# Variants of a minibinder against bacterial farnesyl diphosphate synthase

Target, bacterial farnesyl diphosphate synthase: MEVTAVDRITELKAEIEHALAAAVEDSPSCPPRLAEAIRYSLMAGGKRLRPTLTLLACEACGGSADDAMPAAVAVEMIHTYSLIHDDLPAMDDDDLRRGRPTNHKVFGEAMAILAGDALLTAAFEILAKNVRPGHIAAGCCADLAAAAGKCGMVGGQVADLEAETATDLDGNALESIHRRKTGALLTSAVVMGGRIANADAETLERLRVYGNSLGLAFQIADDLLDITGNADKMGKGVQKDSAHGKLTYPALYGIEASQAKAVALIEEARQAIAPLGEQGSSLDAIARFVVERDH

Starting binder: DSEAVRESLEKIDALILRVFLFEDGKGDEEIIDEAVAEIDKVEASEAYKNSEEFKERLDRFINNLKVLVDDEDLKKKLIR

Modelled complex:
């Protein structure tokens, strides 16, 4: 109760913000407008969930947050690039993100595309240069590339786009879309943290289970919040998600089954990391609170 | 009265973690409004007024909320 997961999370967030600012510090070779577009989105704030999980996973495995910071920065750059590209007119066609104009509304579509490209490539530059030793850097690059790439986040985005016109999706298909579109990057964040701590193969597999289960549970909890928040309170953001007409877990299976699934996923996540003991307490707290109500 | 303060502090801690877990600020305003209500209860309590421990814990929790909330207007609701 005294020193909580929340205390560590907020300490780490400040360190992450500092590292992100340093990572995008201008160089003479970078065109000024491109540098501005990158900073606009990367330094726009946010909860920094994925980089925080990278650092916590490293600590849970006996490593130091400083050693994992390059991977934390890299995963946030990938996350940011995906948001810039997703907001484009050809994609979700959004004018606002978290109440701010989207990157392309400020800088134009061409610059937004290039800012996303630059963030994507910078993520791998940072891993390759700043993670030690080299074979661990290579492992992290492989983790992130698989998670962000054609069979991970990008592939999941394609599947999500195709699902907008599909008439025969089942729960296995929906789960597959969520695991790739959203879950893969989160899982790589956790796994890279463990890898940088030099965790053994069994521990890395435990972290992979934790990340996969947590990521799907987050998505189900978000879907449930949209439904219950709208019914109980007139929340500002809940209507937007429903207006997209997305097929959700509760729409397929109902609220009760969805709640049960989220609880089961969180139990799976917590069991996977239980052998980490006290060092894993912050990861355990994050999993526990995904489904817990305030009280 | 000390137990009531502890319960409110635990609720605030849970609300801070909810802010962290729901990215893109979804629902932050509702969560911050609820947190402010609990902060007000704690600050009105005689147990809080007479305890440096409770004052330090509440200050820490308010700071944690400020760190995790991106919206400047919502941060203003946390100024004590």
């Amino acid at each position: 109760m005294e020193v909580t997961a929340v205390d560590r999370i907020t300490e780490l967030k400040a360190e992450i913000e500092h590292a992100l600012a340093a990572a995008v510090e201008d160089s003479p070779s970078c065109p000024p407008r491109l540098a501005e577009a990158i900073r606009y989105s990367l330094m726009a704030g946010g909860k920094r969930l994925r980089p925080t999980l990278t650092l916590l996973a490293c600590e849970a495995c006996g490593g130091s947050a400083d050693d994992a910071m390059p991977a934390a920065v890299a995963v946030e750059m990938i996350h940011t690039y995906s948001l810039i590209h997703d907001d484009l007119p050809a994609m979700d066609d959004d004018d606002l993100r978290r109440g701010r104009p989207t990157n392309h509304k400020v800088f134009g579509e061409a610059m937004a595309i290039l800012a996303g490209d630059a963030l994507l490539t910078a993520a791998f530059e940072i891993l390759a240069k700043n993670v030690r030793p080299g074979h661990i850097a290579a492992g992290c690059c492989a983790d992130l590339a698989a998670a962000a790439g054609k069979c991970g986040m990008v592939g999941g985005q394609v599947a999500d786009l195709e699902a907008e016109t599909a008439t025969d999706l089942d729960g296995n298909a929906l789960e597959s879309i969520h695991r790739r579109k959203t879950g893969a990057l989160l899982t790589s964040a956790v796994v890279m943290g463990g890898r940088i701590a030099n965790a053994d193969a069994e521990t890395l597999e435990r972290l992979r289970v934790y990340g996969n289960s947590l990521g799907l549970a987050f998505q189900i909890a978000d879907d449930l919040l949209d439904i219950t928040g709208n019914a109980d309170k007139m929340g500002k953001g809940v209507q937007k998600d429903s207006a997209h007409g997305k097929l959700t877990y509760p729409a397929l299976y109902g609220i009760e089954a969805s709640q049960a699934k989220a609880v089961a996923l969180i139990e799976e996540a917590r069991q996977a990391i239980a052998p980490l003991g006290e060092q894993g307490s912050s990861l355990d707290a994050i999993a526990r609170f995904v489904v817990e109500r305030d009280h | 009265d000390s137990e009531a303060v502890r319960e409110s502090l635990e609720k605030i801690d849970a609300l801070i973690l909810r802010v962290f877990l729901f990215e893109d600020g979804k629902g932050d305003e509702e969560i911050i409004d609820e947190a402010v209500a609990e902060i007000d209860k704690v600050e009105a309590s005689e147990a809080y007024k007479n305890s440096e421990e409770f004052k330090e814990r509440l200050d820490r929790f308010i700071n944690n909320l400020k760190v995790l909330v991106d919206d400047e207007d919502l941060k203003k609701k946390l100024i004590r």

All structures and binding outcomes described here are computed rather than measured.

## D24Y/E30Q

Binder loop residue D24 grazes target R98, while E30 in helix 2 has no stable partner. With D24Y/E30Q installed, the binder is predicted to be inferior to the starting design, which remains the parent sequence. Y24 only brushes target K47 and Q30 stays unengaged. Removing two acids may weaken attraction to the basic side chains nearby, although neither swap is tested alone.

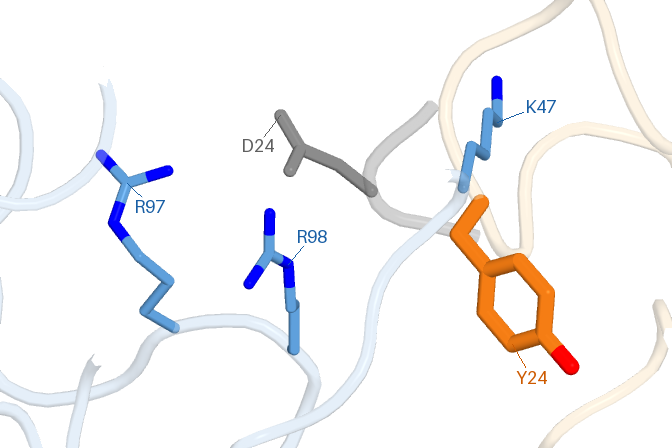
D24Y near target K47, R97 and R98, with the old side chain gray, the new one orange and target residues blue. The close-ups each come from a single predicted structure, whose polar contacts are dashed; the discussion ignores those that don't recur across predictions.

## L17M

L17 in binder helix 1 lies against target V6 and F289. With L17M in place, the modelled binder outbinds the parent sequence. M17 keeps both partners and adds target I9, A285 and I286, probably because its flexible, unbranched side chain reaches further into the hydrophobic patch between the target's helices. The swap is carried forward.

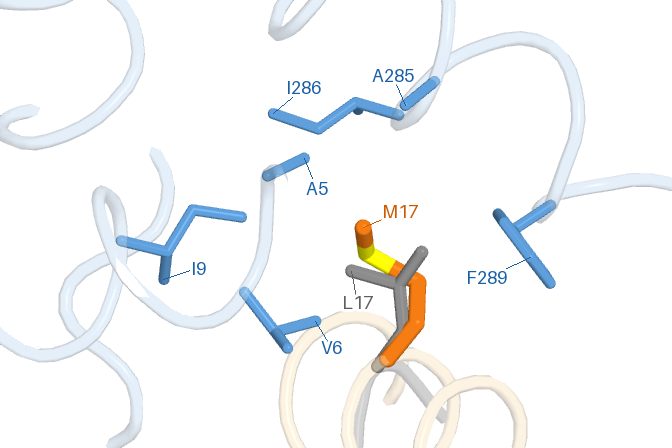
L17M among target V6, I9, A285, I286 and F289.

## F22D/R57T

Binder loop residue F22 touches target L225 and makes a backbone hydrogen bond to K47; R57 in helix 4 forms a salt bridge with target E2. Swapping in F22D/R57T yields a stronger predicted binder, which becomes the parent sequence.

D22 keeps the backbone bond but gives up L225. T57 rests against target M1 and hydrogen-bonds to its backbone, and binder E10 and R60 also engage M1. The aspartate may suit the positive charge around target K47, and the shorter threonine may let the target's N-terminus settle closer, but their contributions cannot be separated.

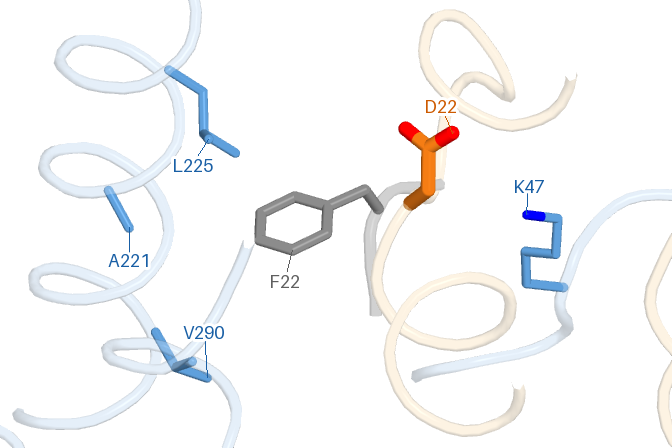
F22D beside target K47, A221, L225 and V290.

## R18K/D24S

R18 in binder helix 1 leans on target R293, and D24 lightly touches target R98. In the R18K/D24S variant, the computed hold on the target is essentially unchanged, so the parent sequence stands. K18 merely skims target E292 and H295, while S24 gains a backbone hydrogen bond to R98 and binder K26 pairs with target D226. Gains and losses may cancel.

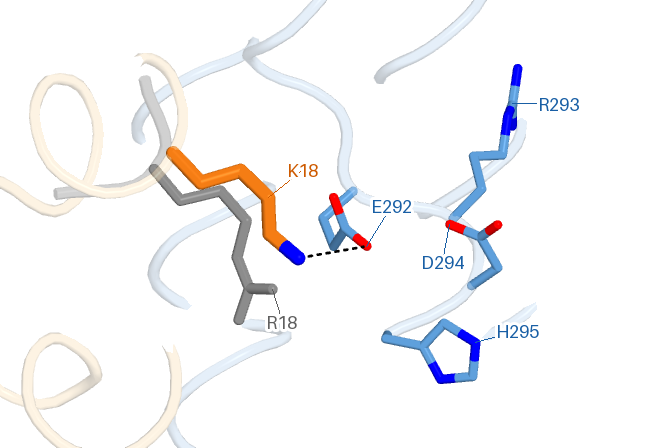
R18K near target E292, R293 and H295.

## D28W/D70H

D28 in binder helix 2 forms a salt bridge with target K47, and loop residue D70 contacts target G45 and hydrogen-bonds to the G46 backbone. With D28W/D70H installed, the binder is predicted to be far inferior, and both swaps are dropped.

W28 finds no lasting partner, and H70 only grazes target K13 and G46. The backbone bonds from binder V19 and D22 to K47 also vanish, suggesting that one or both aspartates secure the binder against this target loop.

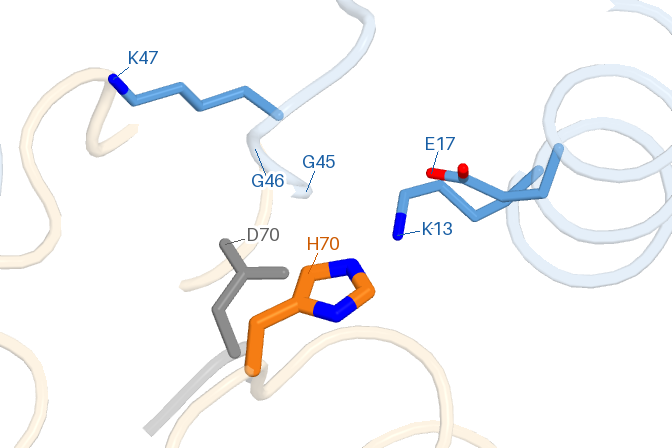
D70H near target K13, G45, G46 and K47.

## E23T

Binder loop residue E23 forms a salt bridge with target R50. With E23T in place, the modelled binder matches the parent sequence, which is retained. T23 instead contacts target L49, so nonpolar packing may offset the lost ion pair.

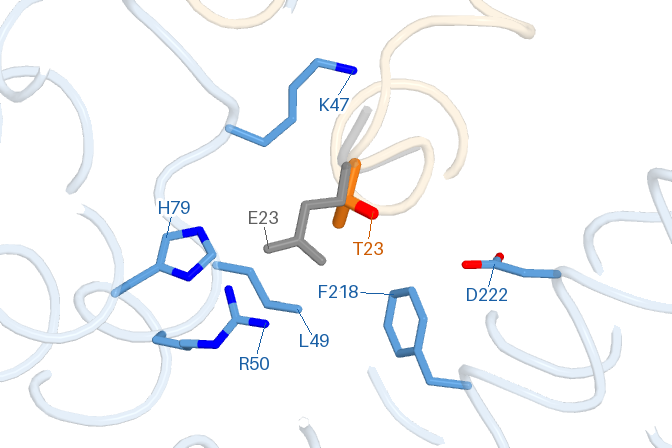
E23T near target K47, L49 and R50.

## R18N/G25W

Binder R18 rests on target R293, while G25 in the binder loop scarcely reaches target K47. Swapping in R18N/G25W leaves predicted binding much as it was, and neither swap is kept. N18 still meets R293, and W25 spreads across target G45, G46, K47 and R98. Binder N64 and L68, however, lose interactions with target T10, which may cancel any benefit from the large ring.

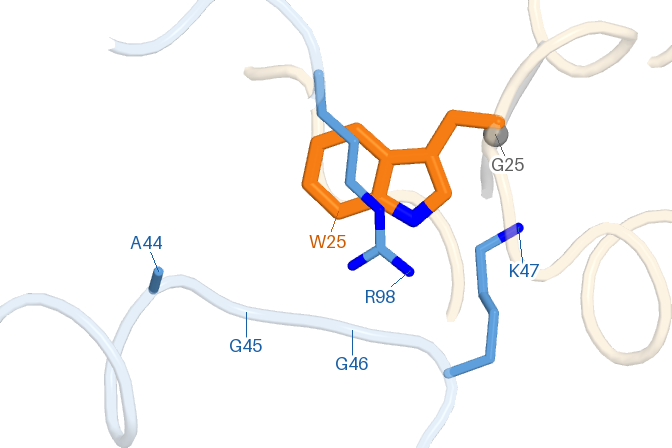
G25W beside target G45, G46, K47 and R98.

## D22E/G25Q

Binder D22 makes a backbone hydrogen bond to target K47, which G25 brushes. In the D22E/G25Q variant, the expected hold on the target is about the same, and the parent sequence stays. E22 preserves both the bond and the charge, while Q25 only skirts target G46, K47 and R98, which probably explains the similarity.

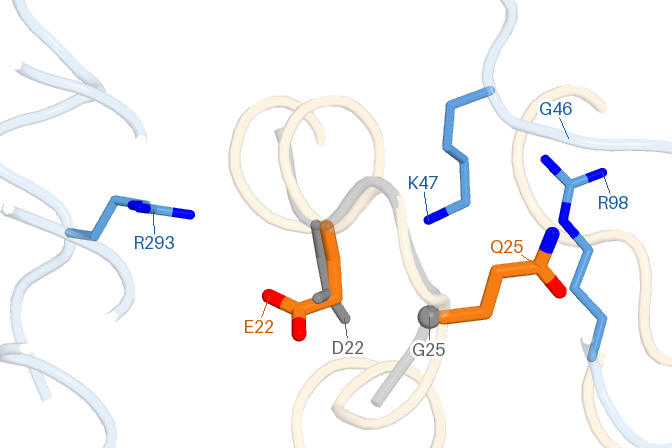
D22E/G25Q near target G46, K47, R98 and R293.

## E23Q

This swap neutralizes binder E23, the salt-bridge partner of target R50. With E23Q installed, the binder is predicted to be equivalent, and the swap is not adopted. Like threonine, Q23 settles against target L49, again suggesting that the ion pair is dispensable.

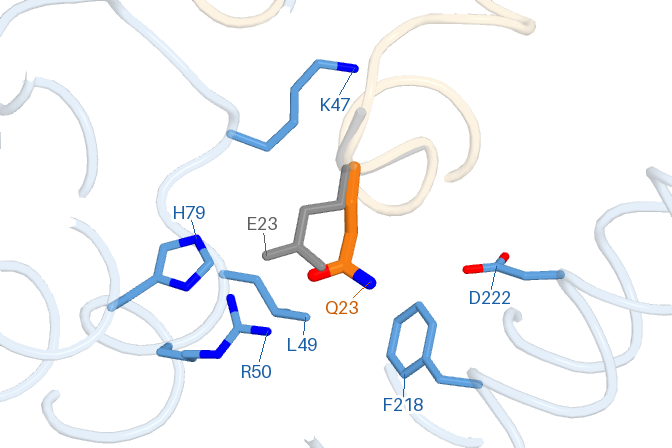
E23Q near target L49, R50 and F218.

## F20N/D28W

F20 in binder helix 1 nestles among target I9, K47, L49, T52 and I286, while binder D28 pairs with K47. With F20N/D28W in place, the binder is predicted to fall far short of the parent sequence and is discarded. No reliable binding arrangement emerges, so new contacts cannot be assigned. A polar amide in a largely hydrophobic pocket is plausibly costly, but D28W, shared with D28W/D70H, could also be responsible.

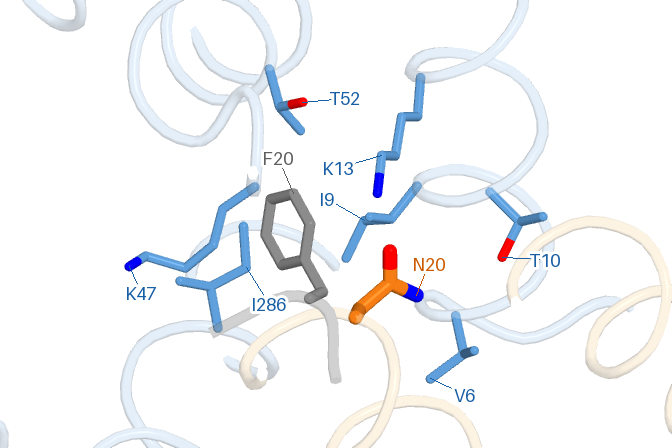
F20N with target I9, K47, T52 and I286.

## F20V/T57K

Binder F20 occupies that same pocket, and T57 hydrogen-bonds to the backbone of target M1. With F20V/T57K swapped in, computed binding ends up level with the parent sequence, which is kept. V20 reaches only target I9, and K57 touches M1 without the hydrogen bond. Although binder V19 now lies against target K47, the contacts do not readily explain why these losses are tolerated.

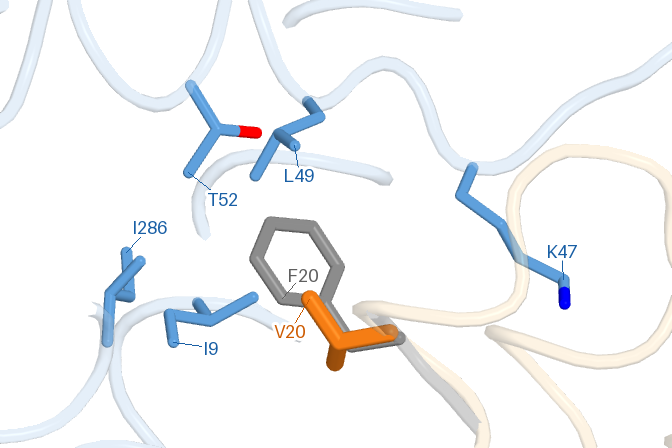
F20V among target I9, K47, L49, T52 and I286.

## L9I/E23Q

L9 in binder helix 1 makes glancing contact with target M1, and E23 pairs with target R50. In the L9I/E23Q variant, the predicted hold is effectively unchanged, and neither swap is retained. Binder I9 has no persistent contact, while Q23 meets target L49 and F218. The resemblance to E23Q alone suggests that binder position 9 is peripheral.

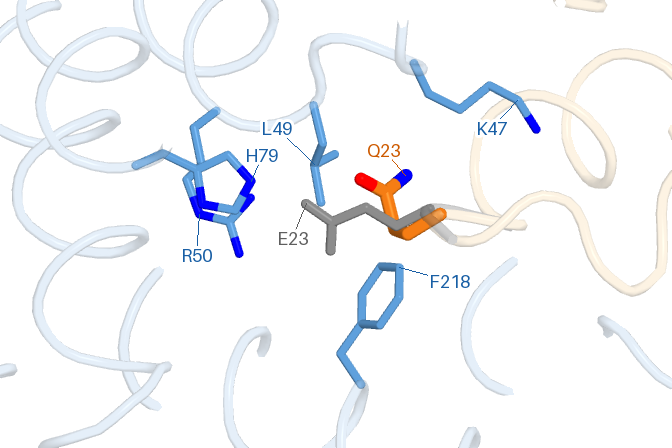
E23Q beside target L49, R50, H79 and F218.

## E53L

E53 in binder helix 4 only just reaches target M1. With E53L installed, the binder is expected to be equivalent, leaving the parent sequence in place. L53 is just as marginal a partner for M1, so its hydrophobic surface probably finds little to bury.

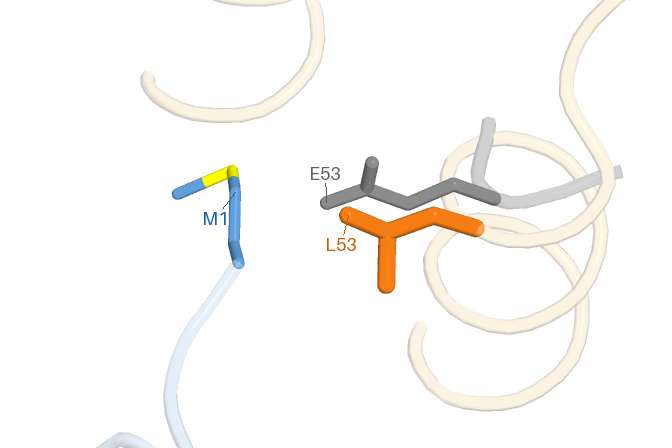
E53L near target M1.

## E53D

Here binder E53, at the fringe of target M1, is shortened with its charge intact. With E53D in place, the modelled binder matches the parent sequence and does not replace it. D53 gains a hydrogen bond to the M1 backbone, but another bond to a presumably mobile terminus may be worth little.

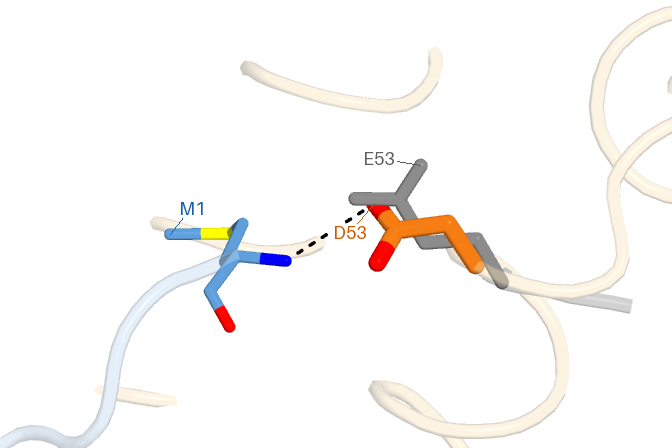
E53D near target M1.

## E30D

In the current parent sequence, binder E30 lies against target K233 and forms a salt bridge with it. Swapping in E30D leaves predicted binding about the same, and glutamate is kept. The shorter D30 loses stable contact with the target, which suggests that this bridge contributes little.

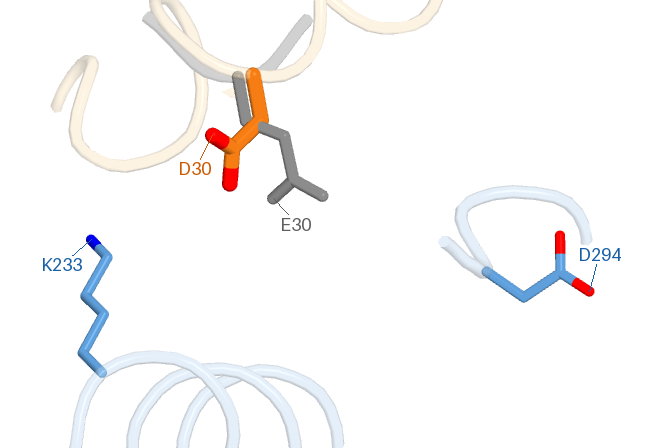
E30D near target K233 and D294.

## T57W/F61V

T57 and F61 in binder helix 4 both touch target M1, with T57 also bonding to its backbone. In the T57W/F61V variant, the computed hold is much the same, and the parent sequence stands. Neither new residue engages the target consistently, and binder D13 and R60 lose their bonds to target T4 and M1, respectively. These N-terminal contacts therefore seem optional.

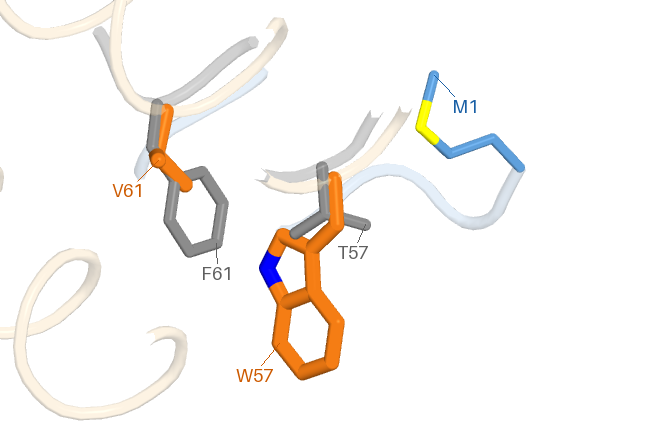
T57W/F61V near target M1.

## K26E/D70E

Binder loop residue K26 has no regular partner in the parent sequence, while D70 engages target G45 and the G46 backbone. With K26E/D70E installed, the binder is predicted to be equivalent, and the swaps are not carried forward. E26 stays free, while E70 keeps the backbone bond and adds a salt bridge to target R98. Either acid appears to suit this site, with no evident net gain from the extra reach.

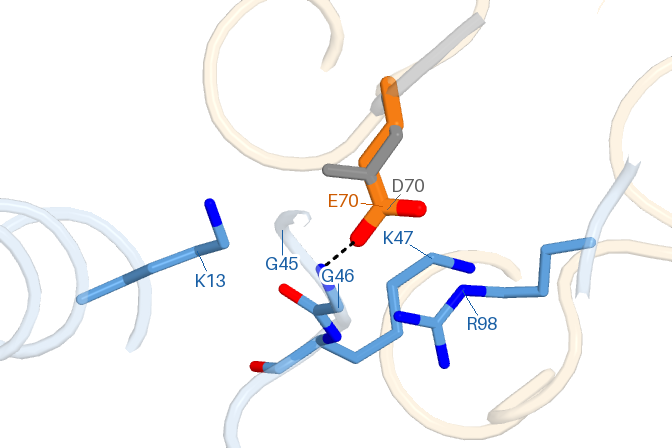
D70E near target G45, G46, K47 and R98.

## L17M/F22D/R57T and what the target favors

The best design carries L17M/F22D/R57T. It is predicted to bind far better than the starting design, with a confidently modelled interface.

Final binder: DSEAVRESLEKIDALIMRVFLDEDGKGDEEIIDEAVAEIDKVEASEAYKNSEEFKETLDRFINNLKVLVDDEDLKKKLIR

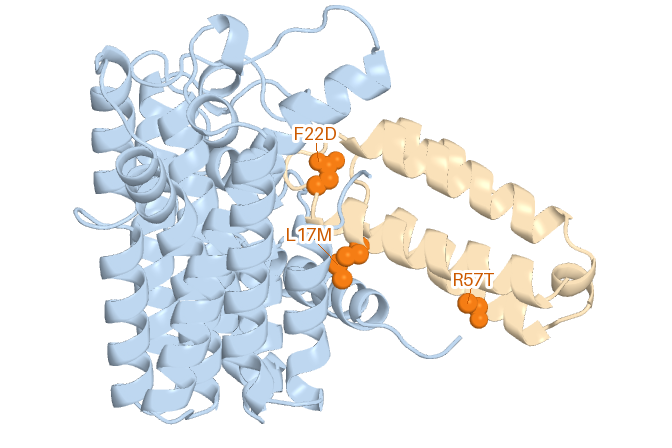
The final complex, with the target pale blue, the binder pale orange and the side chains of L17M/F22D/R57T as orange spheres.

The predictions favor a hydrophobic face on binder helix 1, where M17, F20 and L21 cover the target patch that includes V6, I9, I286 and F289. Methionine at position 17 is the only improvement traceable to a single swap. Position 20 accepts valine, at least alongside T57K, so nonpolar character may matter more than an aromatic ring.

Around the target's G45–K47 loop, the predictions favor acids at binder positions 22, 28 and 70, together with backbone bonds from positions 19 and 22 to K47. Glutamate appears to serve as well as aspartate at 22 and 70. On binder helix 4, R60, N64, V67 and L68 line target D7, T10 and K13, but their preferences are untested. Binder positions 18, 23, 25, 53 and 57 tolerate varied side chains.

D28W is best avoided, as are its partners F20N and D70H, though none is tested alone; D24Y/E30Q is also unfavorable. Extra contacts at the rim do not reliably improve predicted binding.